Q: The target is a PilZ domain-containing protein from Sphingomonas: MFAARVQPERRQSERDEVFYRTRASAVGLGSFSAQVVNISANGFMARTEAEVAIGQTLSIRLPVIGEVKAEVRWSLGGRIGCQFVRMIDLASYLELLGTLLKEAR

The starting binder is a nanobody, numbered sequentially rather than by an antibody scheme: QVQLQESGGGLVQAGGSLRLSCAASGYVLGLKLAGWYRQAPGKEREFVAAINTGGNTQYADSVKGRFTISRDNAKNTVYLQMNSLKPEDTAVYYCAAITRLRDGNGHYWGQGTQVTVSS

Backbone model:
Amino acid sequence: MFAARVQPERRQSERDEVFYRTRASAVGLGSFSAQVVNISANGFMARTEAEVAIGQTLSIRLPVIGEVKAEVRWSLGGRIGCQFVRMIDLASYLELLGTLLKEAR
Amino acid sequence: QVQLQESGGGLVQAGGSLRLSCAASGYVLGLKLAGWYRQAPGKEREFVAAINTGGNTQYADSVKGRFTISRDNAKNTVYLQMNSLKPEDTAVYYCAAITRLRDGNGHYWGQGTQVTVSS
């Protein structure tokens, strides 16, 4: 009867909603536009029209920390979920998110 | 309107201890990530310590083993226990936090609290 899931609010509390347009790149795709719509120290979700594949590594430009690598974990409906190859440390993430929230519309 | 308020600074002899507090006020549902930075006169602000929701911590190398960051989620408060203080620790200490709000997350800085360590 009940489908037990991880509570959405607990999972979403680990992610921060943002609105950050930037550039990303991947082997075989060159440079493309991506709009980061949520982020955490471990990964992000972005909107893009680029046809990236699950398992593909991309580089994405973020403020404060520059170009970072992430692996595509899922793709659906013009959105991709990505995991950073290396988790962003807490000091960098605190500074990064402060910048991202100030640049939100 | 959210504010971060630091307290607990002051003058202390080298080798002594202080405990800083940073309390978030306003319509704050929780602290997702909070940290301490410090700035000595004529120097750039530098990272000291941070703690996330899960209790994971990070420390600057210069304070590891001497400082401990902790949090009280019920009070939306973060603490910095500073032991074995050195004159080099003299600075204004600032709290920064990512807070959960009803409409998403916010990022805030406190006004700072002076810590002076005499030799």

Where do they meet?

A: The site is a largely hydrophobic helical stretch of the target, including Leu90, Ala91, Tyr93, Leu94, Leu97, Gly98 and Leu101. Target loops add the charged residues Glu14, Arg15, Asp16 and Asp89. All structures and binding effects here are computed estimates, presumably reasonable but not measured. Each step modifies the best design so far, called the reference, and is compared with it.

Q: Tighter or looser binding after Gln58Val?

A: Much looser, by prediction. In the reference, Gln58 of CDR2 rests against target Asp89 and Leu90, hydrogen bonding to Asp89 and to the backbone of Leu90 and Ala91. Valine is shorter and has no amide, which probably costs those bonds, though the variant has no reliable pose to inspect.

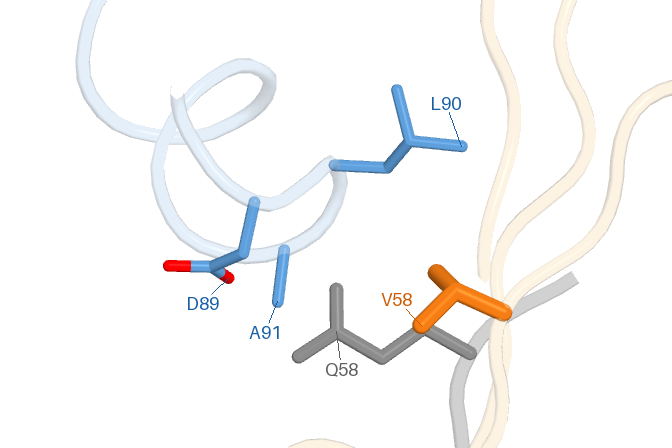
Gln58Val beside target Asp89, Leu90 and Ala91, with the old side chain gray, the new one orange and target residues blue. These views use one predicted model apiece and draw its polar contacts as dashes; a bond that most other predictions lack is treated as absent in the text.

Q: Which direction does binding move with Asn52Ile/Gln58Phe?

A: Sharply downward in the prediction. Asn52, also in CDR2, normally lies against target Leu90. Both new side chains are hydrophobic, yet no convincing complex emerges. Phenylalanine cannot supply the glutamine's hydrogen bonds, a plausible cause, although Ile52 may contribute.

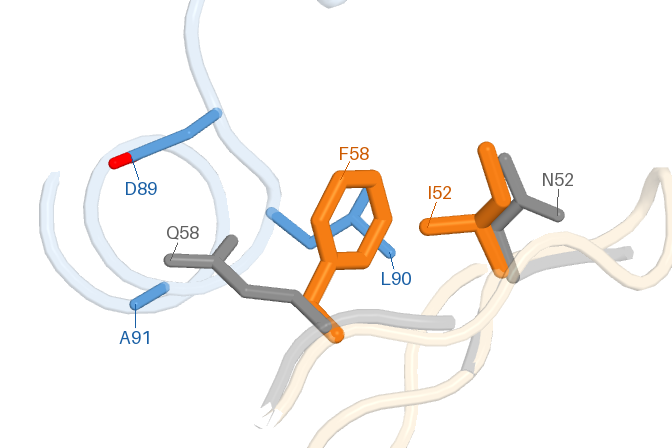
Asn52Ile/Gln58Phe overlaid on the reference pose, with target Asp89, Leu90 and Ala91.

Q: Is Gly35Tyr/Ala50Pro a gain, a loss or neutral for binding?

A: A large predicted loss. Gly35 of CDR1 only grazes target Leu94, while Ala50 of CDR2 sits against target Leu90. The variant's placement is uncertain, but tyrosine may crowd the interface and proline may distort its strand.

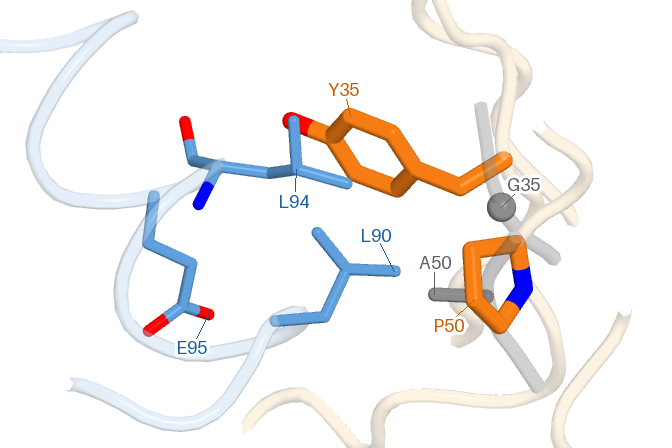
Gly35Tyr/Ala50Pro with target Leu90, Leu94 and Glu95.

Q: Suppose Ile51Leu is introduced. What happens to binding?

A: Little change is expected, so the starting design remains the reference. Either side chain at this CDR2 position just brushes target Leu90. Elsewhere, binder Arg100 gains a salt bridge to target Glu14, with no evident benefit.

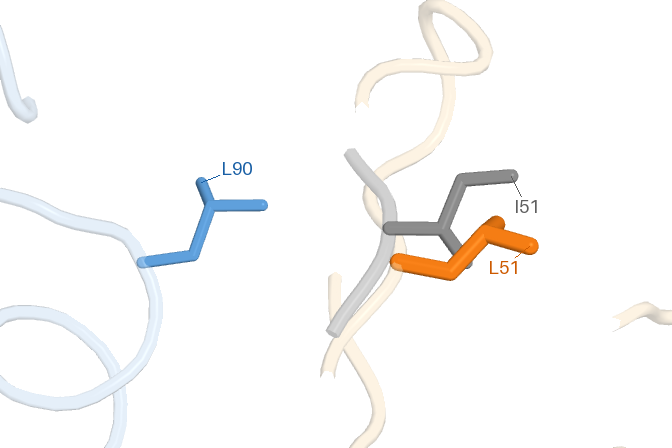
Ile51Leu near target Leu90.

Q: Tighter or looser after Gln58His/Gly106Tyr?

A: Far looser, as modelled. The reference has Gln58's hydrogen bonds and a faint contact between Gly106 of CDR3 and target Leu101, whereas the variant cannot be placed with confidence. Histidine is polar but may lack glutamine's reach and geometry, and tyrosine could also disturb the loop.

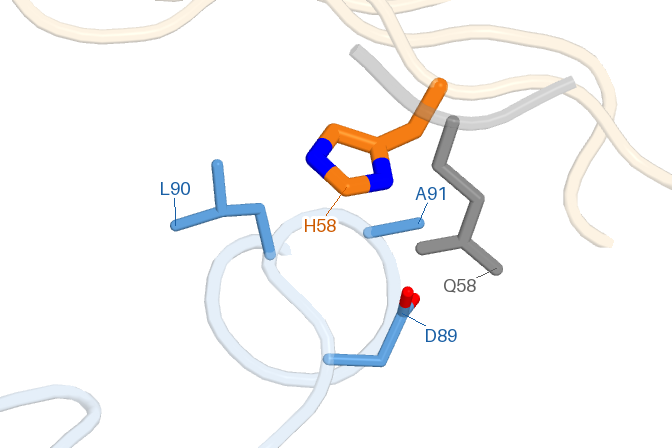
Gln58His with target Asp89, Leu90 and Ala91.

Q: Which way does binding move with Asn105Thr?

A: Upward in the prediction, and this variant becomes the reference. Asn105 of CDR3 hydrogen bonds to target Asp16. Threonine keeps that bond and also nestles against the aspartate, while binder Ala96 gains contact with target Leu94. A hydroxyl paired with a methyl group seems to suit this polar edge of a hydrophobic site.

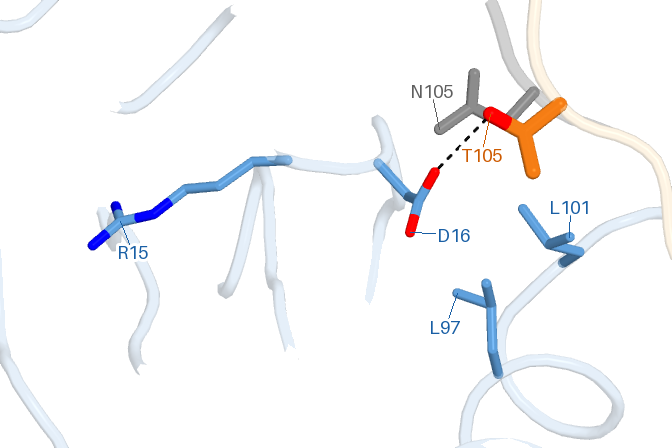
Asn105Thr with target Arg15, Asp16, Leu97 and Leu101.

Q: How would you label Leu33Ile/Gly35Leu: gain, loss or neutral?

A: A heavy computed loss. Leu33 of CDR1 fits against target Leu90, Tyr93 and Leu94. Isoleucine branches closer to the backbone and may spoil that fit, while leucine at 35 may find too little room near target Leu94. With no dependable pose, both explanations are tentative.

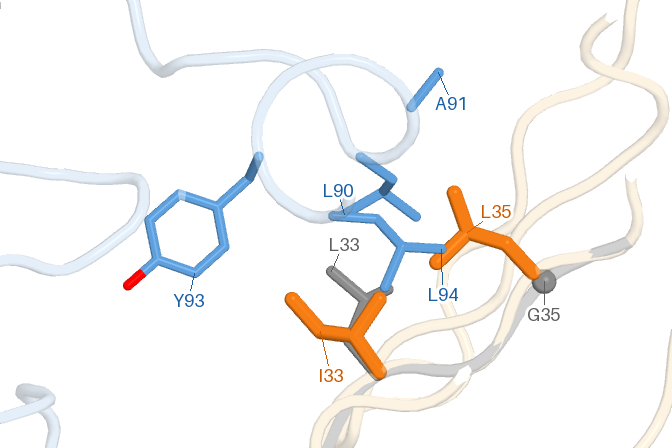
Leu33Ile/Gly35Leu overlaid on the reference pose, with target Leu90, Ala91, Tyr93 and Leu94.

Q: Suppose the binder takes Ala34Val/Gly55Asp. What happens?

A: Binding is predicted to improve, and both replacements carry forward. Position 34 in CDR1 skims target Leu94 before and after, and position 55 in CDR2 has no lasting target contact either way. Binder Ala96 loses its packing against target Leu94, and binder Arg100 gains the salt bridge to target Glu14. That bridge also appears with the neutral Ile51Leu, so the contacts do not really explain the gain.

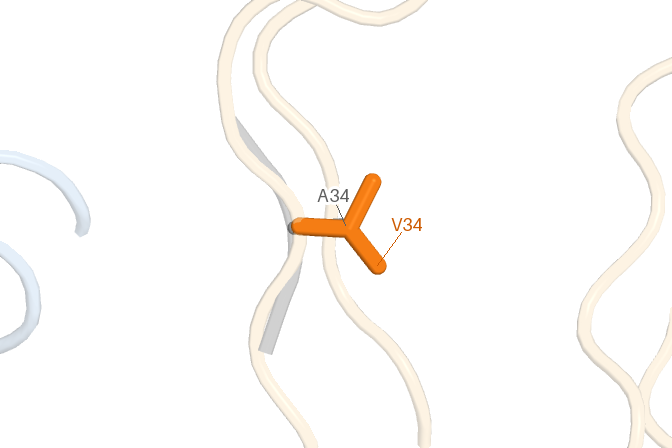
Ala34Val, with no target residue close enough to be drawn.

Q: Tighter or looser after Ile98Leu/Asp103Ser?

A: Tighter, by prediction, making this the new reference. Both positions are in CDR3. Leu98 meets target Tyr93, Leu94 and Leu97, as isoleucine does, and neither residue at 103 steadily touches the target. Binder Thr105 now reaches target Leu101, while binder His107 loses its hydrogen bond to the backbone of target Leu94. Leucine may fit the helix better, but neither replacement can be credited alone.

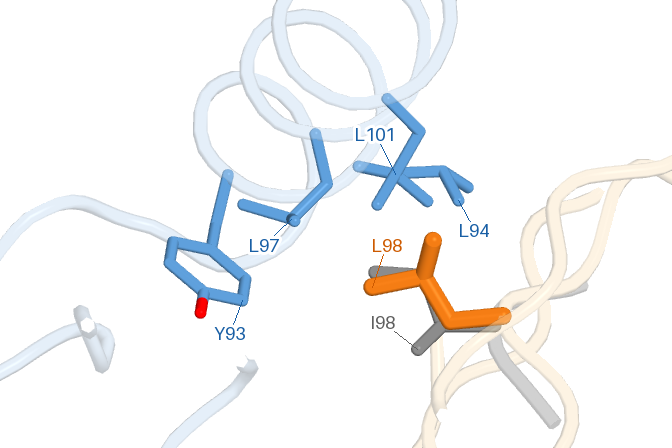
Ile98Leu with target Tyr93, Leu94, Leu97 and Leu101.

Q: Which direction does binding take with Leu98Ile/Thr105Asn?

A: Steeply downward, as computed. Ile98 has the same target neighbors as leucine. Asn105 keeps the hydrogen bond to target Asp16 but gives up close packing with Asp16 and Leu101. A new bond from binder Lys32 to the backbone of target Glu14 apparently cannot compensate. This agrees with the earlier benefit of threonine, though position 98's share stays unresolved.

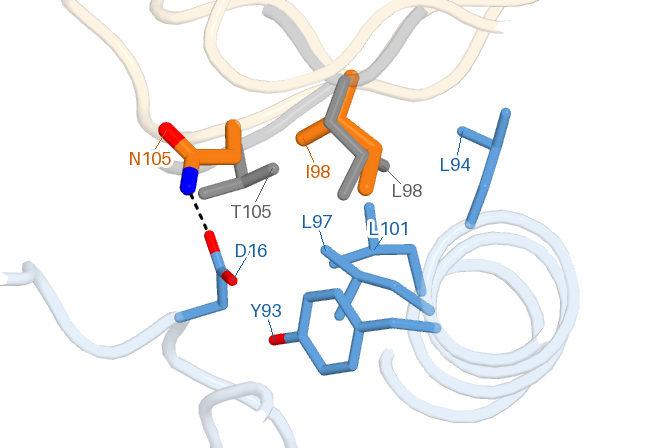
Leu98Ile/Thr105Asn with target Asp16, Tyr93, Leu94, Leu97 and Leu101.

Q: Gain, loss or neutral for Gly35Arg?

A: A large loss is predicted. Glycine's glancing contact with target Leu94 gives way to a complex with no settled arrangement. A long, charged side chain probably has no room beside that leucine. This single replacement supports the idea that crowding also hurts the variants with tyrosine or leucine here.

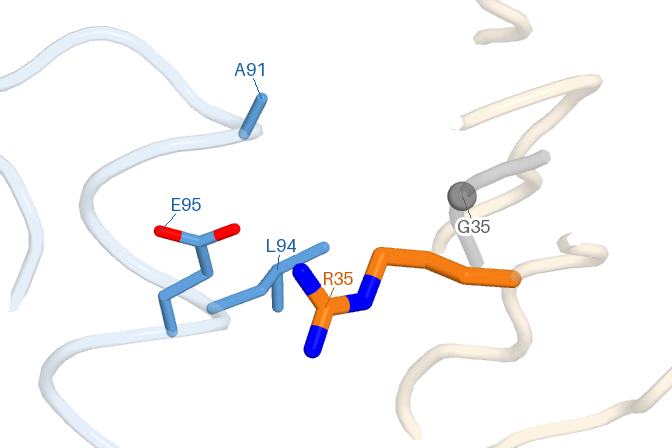
Gly35Arg with target Ala91, Leu94 and Glu95.

Q: What would happen to binding with Ala96Phe/Ala97Ser?

A: It is expected to weaken greatly. Both alanines, at the base of CDR3, lie at the fringe of contact with target Leu94. The variant's binding mode is unclear. Phenylalanine may be too bulky, or serine may unsettle the loop's base.

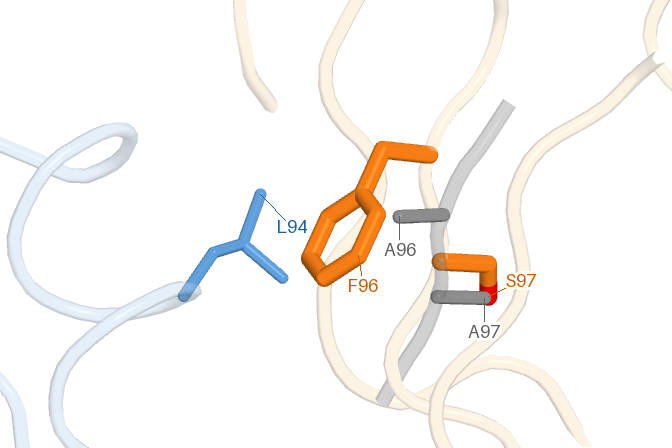
Ala96Phe/Ala97Ser near target Leu94.

Q: Tighter or looser after Ala97Ser/His107Leu?

A: Much looser in the prediction. His107 of CDR3 lies over target Gly98, and leucine keeps that contact and adds target Leu94. However, Ser97 drifts from that leucine, binder Tyr37 stops packing against it, and binder Thr105 no longer packs against target Asp16. The added hydrophobic contact may come at the expense of the surrounding fit, with either replacement potentially responsible.

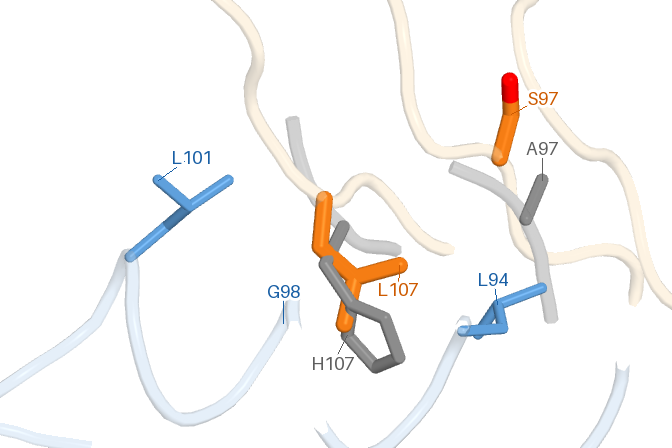
Ala97Ser/His107Leu with target Leu94, Gly98 and Leu101.

Q: Where does binding go with Ile51Pro/Asn52Leu?

A: Far downward, as modelled. In the reference, Asn52 presses on target Leu90 and Ile51 hardly reaches it, while the variant yields no trustworthy pose. Since leucine is tolerated at 51, proline's backbone constraint is a reasonable suspect, but Leu52 cannot be excluded.

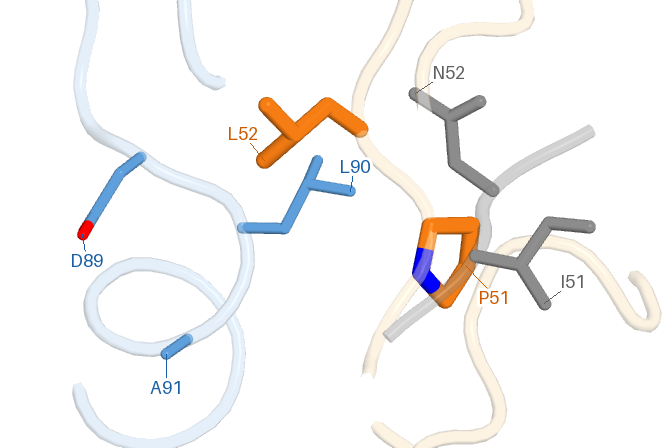
Ile51Pro/Asn52Leu overlaid on the reference pose, with target Asp89, Leu90 and Ala91.

Q: Does Asn52Met/Gly106Trp count as gain, loss or neutral?

A: A large computed loss. Met52 still rests on target Leu90, and Trp106, despite its size, only skirts target Leu101 as glycine does. Binder Tyr37 gains contact with target Glu95 and binder His107 regains its bond to the backbone of target Leu94, but binder Thr105 loses target Leu101. CDR3 may be shifting, though these contacts hardly explain so large a drop.

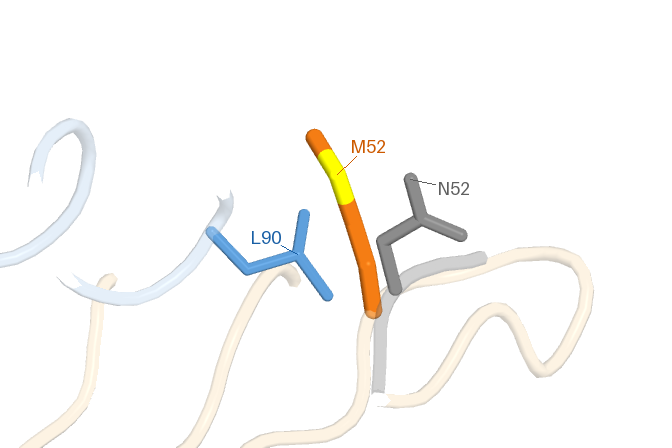
Asn52Met beside target Leu90.

Q: Suppose Leu33Phe/Gln58Met is introduced. What follows?

A: Predicted binding weakens severely. Leu33's fit against target Leu90, Tyr93 and Leu94 may not accommodate a ring, and methionine approximates glutamine's length without the amide that bonds to target Asp89 and the adjoining backbone. The variant's pose is too uncertain to confirm either idea.

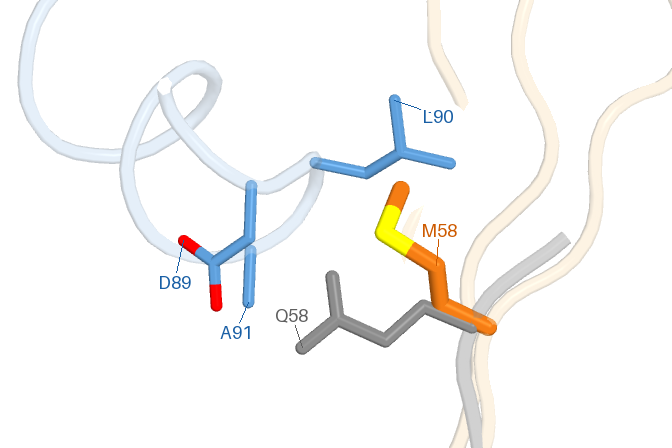
Gln58Met overlaid on the reference pose, with target Asp89, Leu90 and Ala91.

Q: Which design ranks best overall?

A: The one carrying Ala34Val/Gly55Asp/Ile98Leu/Asp103Ser/Asn105Thr. It has a confidently modelled interface and is predicted to bind far better than the start: QVQLQESGGGLVQAGGSLRLSCAASGYVLGLKLVGWYRQAPGKEREFVAAINTGDNTQYADSVKGRFTISRDNAKNTVYLQMNSLKPEDTAVYYCAALTRLRSGTGHYWGQGTQVTVSS

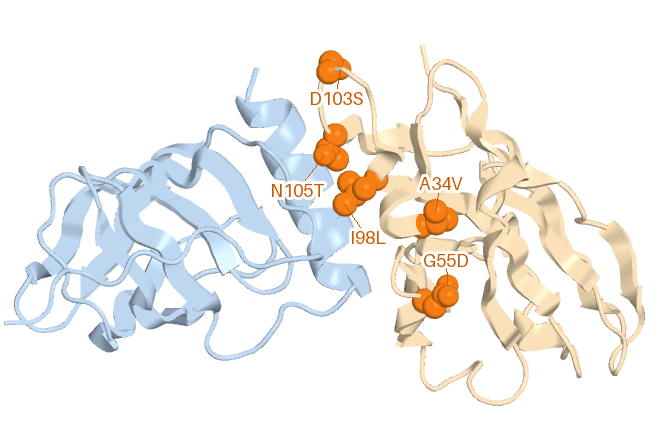
The whole final complex, with the target pale blue, the binder pale orange and side chains that differ from the start as orange spheres.

Q: What does this target want from a binder?

A: The predictions favor a close hydrophobic fit to the helix. Binder Leu33 and Leu98 cover the patch around target Tyr93 and Leu94, supported by binder Tyr37 and Phe47 in the framework and Ala50, Asn52 and His107 in the CDRs. At the edges they favor polar partners: binder Gln58 for target Asp89 and the nearby backbone, binder Thr105 for target Asp16, and the positive binder residues Lys32 and Arg100 for the acidic loop bearing target Glu14. Of the retained replacements, only Asn105Thr shows its benefit alone.

They disfavor arginine, and probably any bulk, at binder position 35. Every variant lacking Gln58 also fares poorly. Prolines at 50 or 51, hydrophobic replacements at 52, changes to Leu33 and aromatic rings at 96 or 106 look risky too, although that evidence comes only from paired replacements.